# Design review: a nanobody against DNA polymerase III subunit chi

The target was DNA polymerase III subunit chi from Gammaproteobacteria: MTHATFYMIDETHLAADNDYLLHFACHQAAMSYRQGQKVYILAESKAQAEHIDEYLWQQEPDNFVPHNLIGEGPRGGSPVEIGWPELRHSGRRGILINLSQHAPNFAVTFSQVIDFVPCDEKLKQLARERYKLYRQAGIQLQTATAPDTP

The starting nanobody, numbered sequentially rather than by an antibody scheme: QVQLVESGGGLVQAGDSLTLSCAASGREESIVFDGWFRQHPGKEREFVASIRLIGARKYYADSVKGRFTISRDDVKNMVYLQMNSLKPEDTAVYYCAAFMFDEYGDEDEWKIYWGQGTQVTVSS

Predicted complex (target, then binder):
């Protein structure tokens, strides 16, 4: 059974950290990895995926989170794998972190989905469409307020 | 078992260059990433540079971009850090690291091997 949480992001989050979503997604991936879960981070673009890849290198070196872009890791991928639309993700994973604008059709194959409701009205409308598509796919949904710090 | 040995550290003046070398022995095909890290006196270890085996993708900490270059020699099983335009704030113990996945053990087991470190001191 797939559960999805939509984290609500407001202007105070973005004012404190203009890259809040990327930082939050990476910290959630690190937490999930440390709990023994395998994670797929679906970025909106190749450029965003590359920023995530670089950011994870800068986190806690003594508690490093193994990660790679799709196609650049070992067979089956690192515990955290990062892709963008049009790529096929590697193997089975428990956690999907969706930073893309559209609902991936493979969301139901994950135990947990992390998604977002951004401030921008256009992107917020796209989040409403993802919520609707997840519900139609039988995904159990909830919303939460994102934490003040990512 | 992977063993890493750094060399090339020393005392230099600001503006000088150094090349650090990291010799790896044991297993090459298990290594997924190589990296350089450093630890300033009284501080936590911090990222400097990384190179991914597949795709040869490189990343650098912002503080060293444009001055440092990571590279590999797969035949000699060596990883290098070319450090140019050195500054006093680059003074640190530099560690190479190899990140590997053990295909013969548990499928979820990742290991990090660290070298012993090499001191780089940059005087003003």
């Amino acid at each position: 059974m797939t559960h999805a949480t939509f984290y609500m992001i407001d202007e105070t989050h973005l004012a404190a950290d203009n890259d809040y979503l990327l930082h939050f997604a990476c910290h959630q991936a690190a937490m999930s990895y440390r709990q023994g879960q395998k994670v797929y981070i679906l970025a909106e673009s190749k450029a965003q995926a590359e920023h995530i890849d670089e950011y994870l290198w800068q986190q806690e070196p003594d508690n490093f989170v193994p990660h790679n872009l799709i196609g650049e890791g070992p067979r089956g991928g690192s515990p955290v794998e990062i892709g963008w639309p049009e790529l096929r993700h590697s193997g089975r994973r428990g956690i999907l972190i969706n930073l893309s604008q559209h609902a991936p059709n493979f969301a139901v194959t994950f135990s947990q989905v992390i998604d977002f409701v951004p401030c921008d009205e256009k992107l917020k409308q796209l989040a409403r469409e993802r919520y609707k598509l997840y519900r139609q796919a039988g995904i159990q949904l909830q919303t939460a307020t994102a934490p003040d710090t990512p | 078992q992977v063993q890493l040995v750094e060399s090339g550290g020393g005392l230099v003046q600001a503006g000088d260059s150094l090349t650090l070398s990291c010799a790896a022995s044991g297993r090459e095909e298990s290594i997924v990433f190589d990296g350089w890290f450093r630890q300033h006196p009284g501080k936590e270890r911090e990222f400097v540079a990384s190179i991914r085996l597949i795709g040869a993708r490189k990343y650098y900490a912002d503080s060293v971009k444009g001055r440092f270059t990571i590279s590999r020699d797969d035949v000699k099983n060596m990883v290098y850090l070319q450090m140019n335009s050195l500054k006093p704030e680059d003074t640190a113990v530099y560690y190479c690291a190899a990140f590997m996945f053990d295909e013969y053990g548990d499928e979820d087991e990742w290991k990090i091997y660290w070298g012993q470190g090499t001191q780089v001191t940059v005087s003003s």

Every structure and outcome here was a computed prediction, with nothing measured in a laboratory.

## CDR2 and the aromatic residues of CDR1 and CDR3

For A to G at binder position 56, predicted binding to the target was higher. Neither residue made a steady target contact from this CDR2 position, so the contacts did not explain the gain. Glycine may have allowed a more favorable loop shape. The change was carried into the parent sequence.

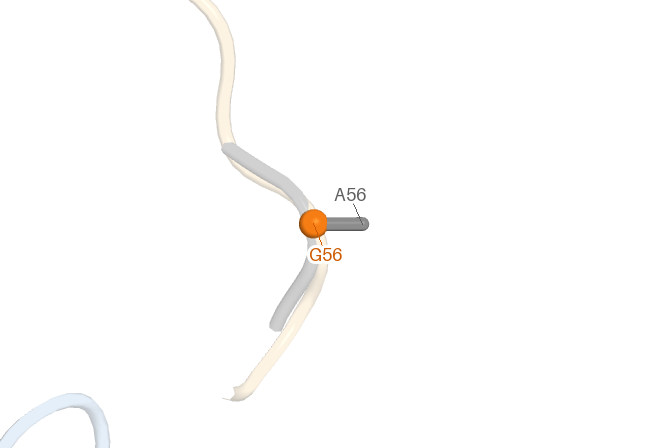
A to G at position 56, with no target residue near enough to draw; close-ups show old side chains gray, new ones orange and target residues blue. Throughout, dashed lines are the polar contacts of just the one model drawn; the text follows the consensus of the predictions, so the two can differ.

Predicted binding after three CDR3 changes, F to K at position 99, F to S at 101 and D to Y at 108, was much weaker. Binder F99 had rested against target W57 and F64, whereas lysine reached F64 and P66. Position 101 lost its contact with target P74, and position 108 its salt bridge to target K38. Any of these losses could have contributed.

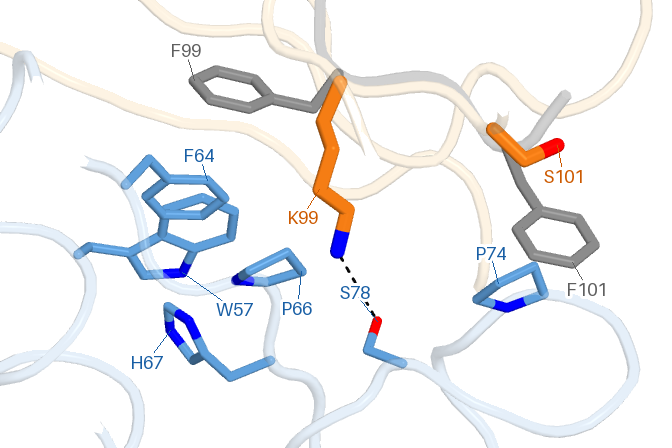
F to K at position 99 and F to S at 101, with target W57, F64, P66 and P74.

Combining F to D at position 33, R to Y at 52 and W to D at 110 was a large loss for predicted binding. The complex could not be placed reliably. In the parent sequence, F33 had covered target W57 and N68, R52 had paired with target D53 and E72, and W110 had lain on a proline-rich patch. Swapping two aromatic rings for carboxylates was plausibly costly, but the three effects could not be separated.

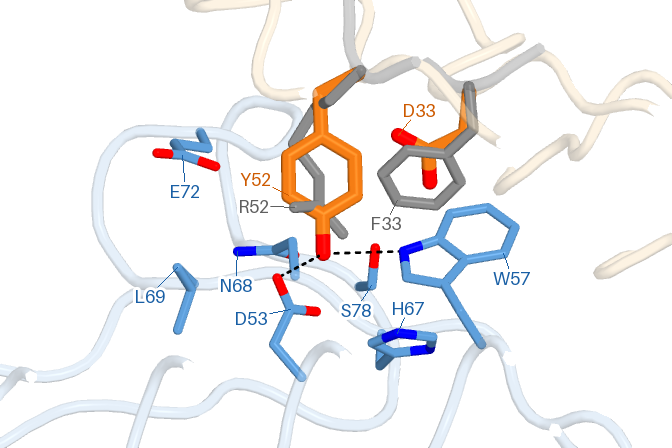
R to Y at position 52 and F to D at 33, with target D53, W57, N68 and E72.

## The target's helical face and proline patch

The takeaway for Y to F at position 59 was that modelled binding deteriorated sharply. This CDR2 tyrosine had hydrogen-bonded to target D53 while lying along D53, E54 and W57 on a target helix. Phenylalanine still touched D53 and W57 but lacked the hydroxyl for that bond. Other contacts also shifted, yet so large a cost for removing an oxygen suggested that the hydrogen bond mattered.

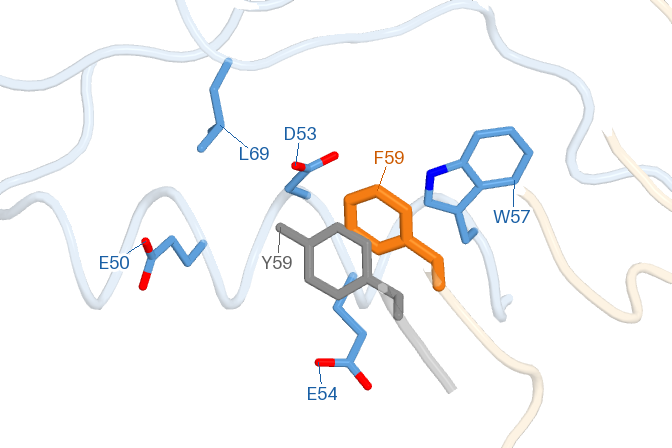
Y to F at position 59, with target D53, E54 and W57.

As a result of Y to Q at position 59, predicted affinity fell. Glutamine hydrogen-bonded to target D53 and W57 but gave up the ring's packing against the helix. The drop was smaller than with phenylalanine, suggesting that the polar bond was especially valuable here and that tyrosine did best by supplying a ring as well.

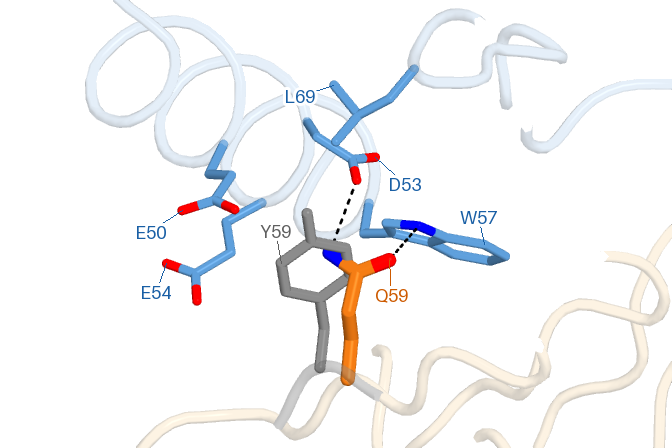
Y to Q at position 59, with target D53, E54 and W57.

With W to Y at position 110, the candidate was predicted to bind more loosely than the parent sequence. The CDR3 tryptophan had spanned target P66, P74, S78 and P79, while tyrosine reached only P66 and P79. Binder R45 and R52 also lost their salt bridges to target D62 and E72, respectively. Prolines stack well on aromatic faces, and the smaller ring probably covered too little of this patch.

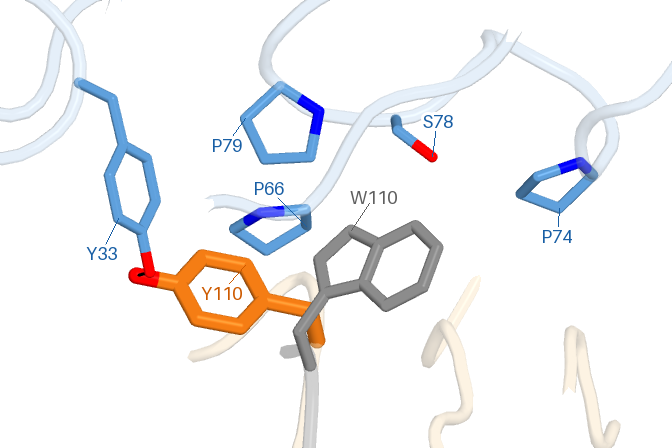
W to Y at position 110, with target P66, P74, S78 and P79.

For S to D at position 50, Y to W at 59 and F to L at 99, computed binding was far lower. No dependable binding arrangement emerged. All three original binder residues had touched target W57, so the candidate altered several sides of that contact at once. It also removed the Y59 hydroxyl and added negative charge near an acidic helix, either of which may have hurt.

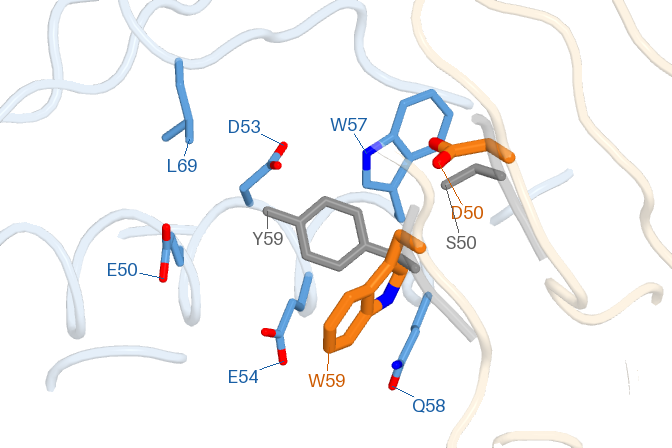
Y to W at position 59 and S to D at 50, with target D53, E54 and W57.

Binding after R to M at position 57, Y to H at 59 and F to I at 99 was predicted to be much weaker. The modelled complex was too uncertain to reveal new contacts. Binder R57 had formed salt bridges with target E50 and E72, which neutral methionine could not replace. Its share of the loss remained unknown, because two aromatic partners of target W57 changed with it.

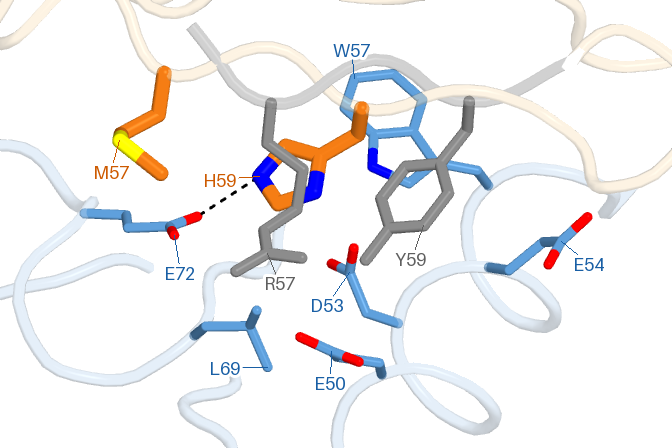
Y to H at position 59 and R to M at 57, with target E50, D53, W57 and E72.

## Binder position 52 and the surrounding loops

On its own, R to Y at position 52 was a gain for predicted binding. The CDR2 arginine had formed salt bridges with target D53 and E72. Tyrosine gave these up but hydrogen-bonded to target D53 and W57 and packed against W57. It also preserved the contact with target N68 and the hydrogen bond to the backbone of target H67. A ring with a polar tip apparently suited this spot better than a positive charge, which pointed to the two aspartates as the likelier trouble in the earlier candidate containing Y52. The change entered the parent sequence.

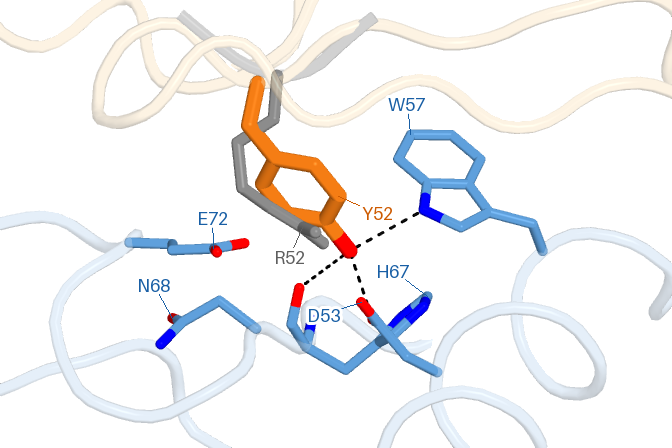
R to Y at position 52, with target D53, W57, H67, N68 and E72.

The takeaway for S to I at position 50, I to H at 54 and D to W at 108 was a steep decline in predicted binding. Binder I50 still met target W57, and W108 settled against target K38. However, H54 only grazed target E72 and G73, where isoleucine had packed against E72, and binder Y52 lost its bond to the target H67 backbone. A disturbed CDR2 fit may have outweighed the added packing.

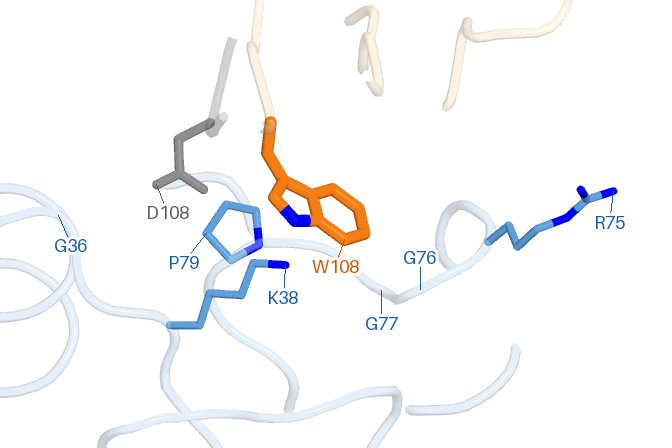
D to W at position 108, with target G36, K38 and R75.

As a result of E to L at position 29, D to S at 102 and E to L at 109, predicted affinity rose. None of these CDR1 and CDR3 positions touched the target consistently before or after, so direct contacts offered no explanation. Removing three negative charges may have favored association with an acidic site, though no single change could be credited. All three joined the parent sequence.

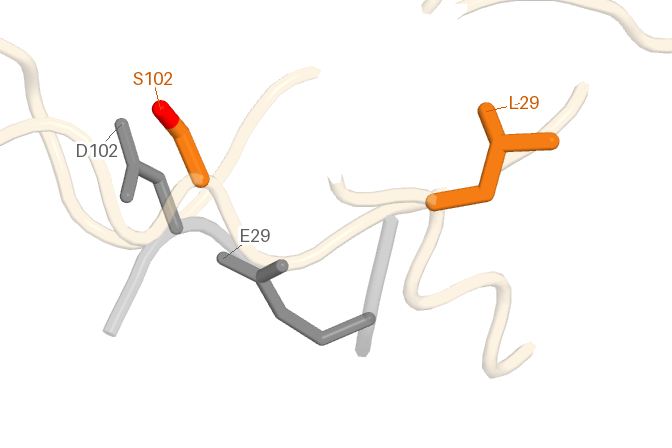
E to L at position 29 and D to S at 102, with no target residue near enough to draw.

## CDR1 and CDR2 around target D53, W57 and E72

With V to A at position 32, I to M at 54 and Y to F at 59, the candidate was expected to bind far more loosely than the parent sequence. Binder A32 and M54 kept their contacts with target P74 and E72, respectively. Binder F59 retained its packing along the helix but lost the hydrogen bond to target D53, and binder R57 switched its salt bridge from target E50 to D53. This agreed with the earlier cost of removing the hydroxyl, although the other changes could have contributed.

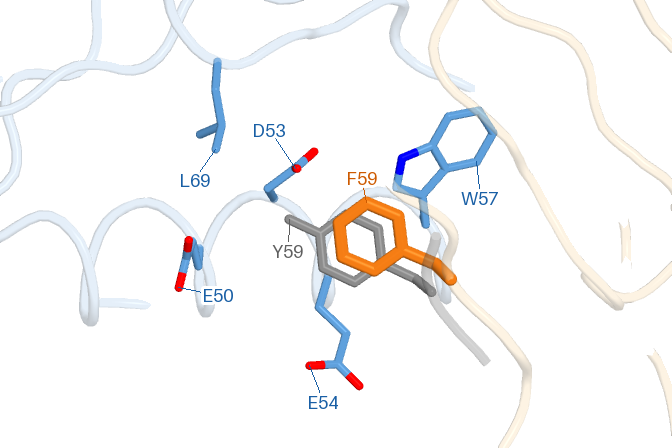
Y to F at position 59, with target E50, D53, E54 and W57.

For Y to I at position 52, modelled binding was lower. Isoleucine kept only the packing against target W57. It lost the contact with target N68 and the hydrogen bonds to target D53, W57 and the H67 backbone. Hydrophobic bulk alone appeared insufficient for this partly polar site.

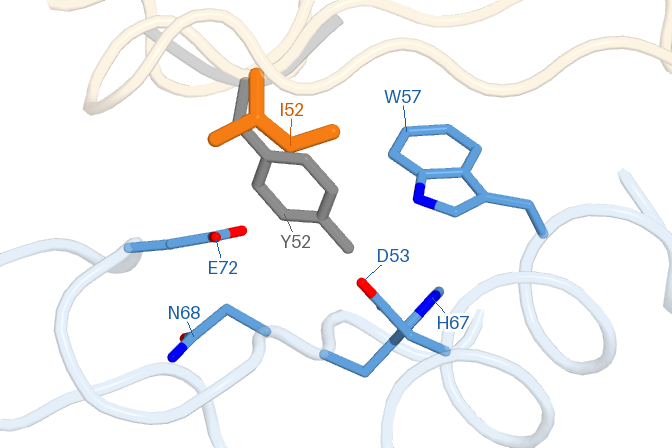
Y to I at position 52, with target D53, W57, H67 and N68.

Predicted binding after Y to H at position 52 was weaker. Histidine retained a hydrogen bond to target W57 but none of tyrosine's other contacts. Although aromatic and polar, it was probably too short to reach target D53 and the H67 backbone, both of which arginine and tyrosine had engaged.

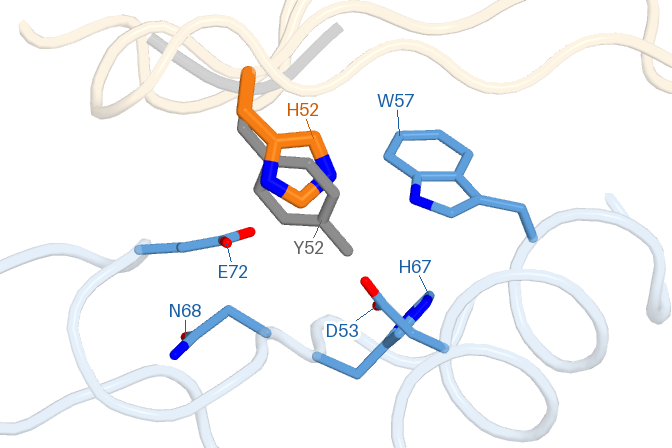
Y to H at position 52, with target D53, W57, H67 and N68.

Together, V to I at position 32, D to Y at 34 and Y to F at 52 were a large loss for computed binding. The nanobody found no reliable placement on the target. Phenylalanine lacked the hydrogen-bonding hydroxyl of binder Y52, and a bulky ring at position 34, where aspartate had only brushed target W57, may have caused crowding. Neither effect was separated from the enlargement of binder V32 beside target P74.

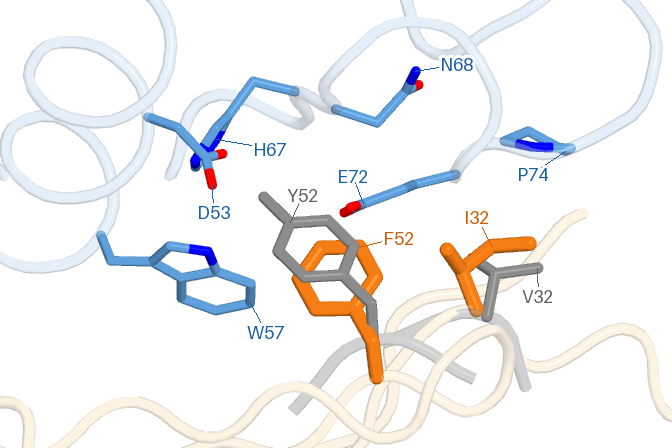
Y to F at position 52 and V to I at 32, with target D53, W57, H67 and P74.

The takeaway for I to S at position 54 was that predicted binding deteriorated greatly. Both residues contacted target E72, so the contacts did not account for the size of the drop. The larger, branched isoleucine may have covered the glutamate's aliphatic stem better or helped hold CDR2 in shape.

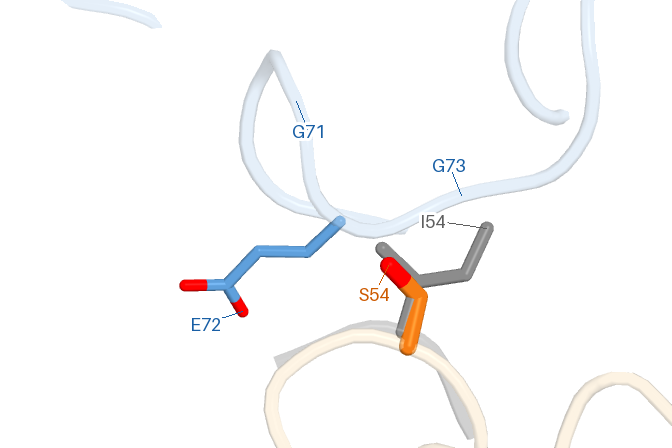
I to S at position 54, with target G71, E72 and G73.

As a result of S to N at position 50, predicted affinity stayed about the same. Asparagine lay against target W57 as serine had, suggesting room for a slightly larger neutral, polar side chain. The parent sequence kept serine.

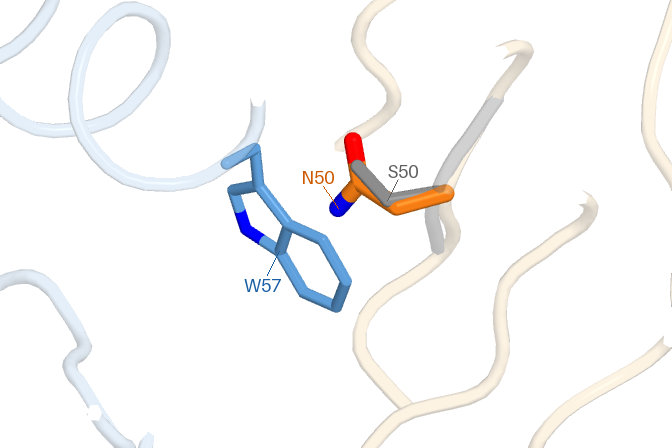
S to N at position 50, with target W57.

## The interface as a whole

The best design carried five changes: E to L at position 29, R to Y at 52, A to G at 56, D to S at 102 and E to L at 109. It was predicted to bind far better than the starting nanobody, and its interface was modelled with confidence.

Its sequence was: QVQLVESGGGLVQAGDSLTLSCAASGRELSIVFDGWFRQHPGKEREFVASIYLIGGRKYYADSVKGRFTISRDDVKNMVYLQMNSLKPEDTAVYYCAAFMFSEYGDEDLWKIYWGQGTQVTVSS

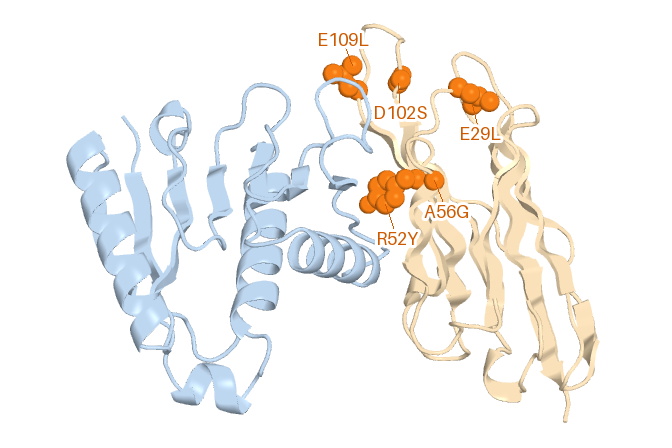
The final complex, with the target pale blue, the binder pale orange and side chains that differ from the start as orange spheres.

The predictions favored a binder that surrounded target W57 with aromatic residues while hydrogen-bonding to target D53. Tyrosine served best at binder positions 52 and 59, apparently by combining a ring with a hydroxyl. Binder F33, F37 and F47 completed the packing around W57, along with a small neutral residue, serine or asparagine, at position 50. Tryptophan was preferred at position 110 over the target's prolines, and isoleucine at 54 beside target E72. Binder R57 bridged target E50 and E72, though it was never changed alone. Away from direct contact, glycine at 56 and less acidic CDR1 and CDR3 loops were favored.

The predictions argued against losing the hydroxyl or ring at position 59, shortening the side chain at 52, or shrinking those at 54 and 110. Replacing binder F33 or F99, or placing aspartate at 50, also looked unfavorable, but that evidence came only from candidates with several changes.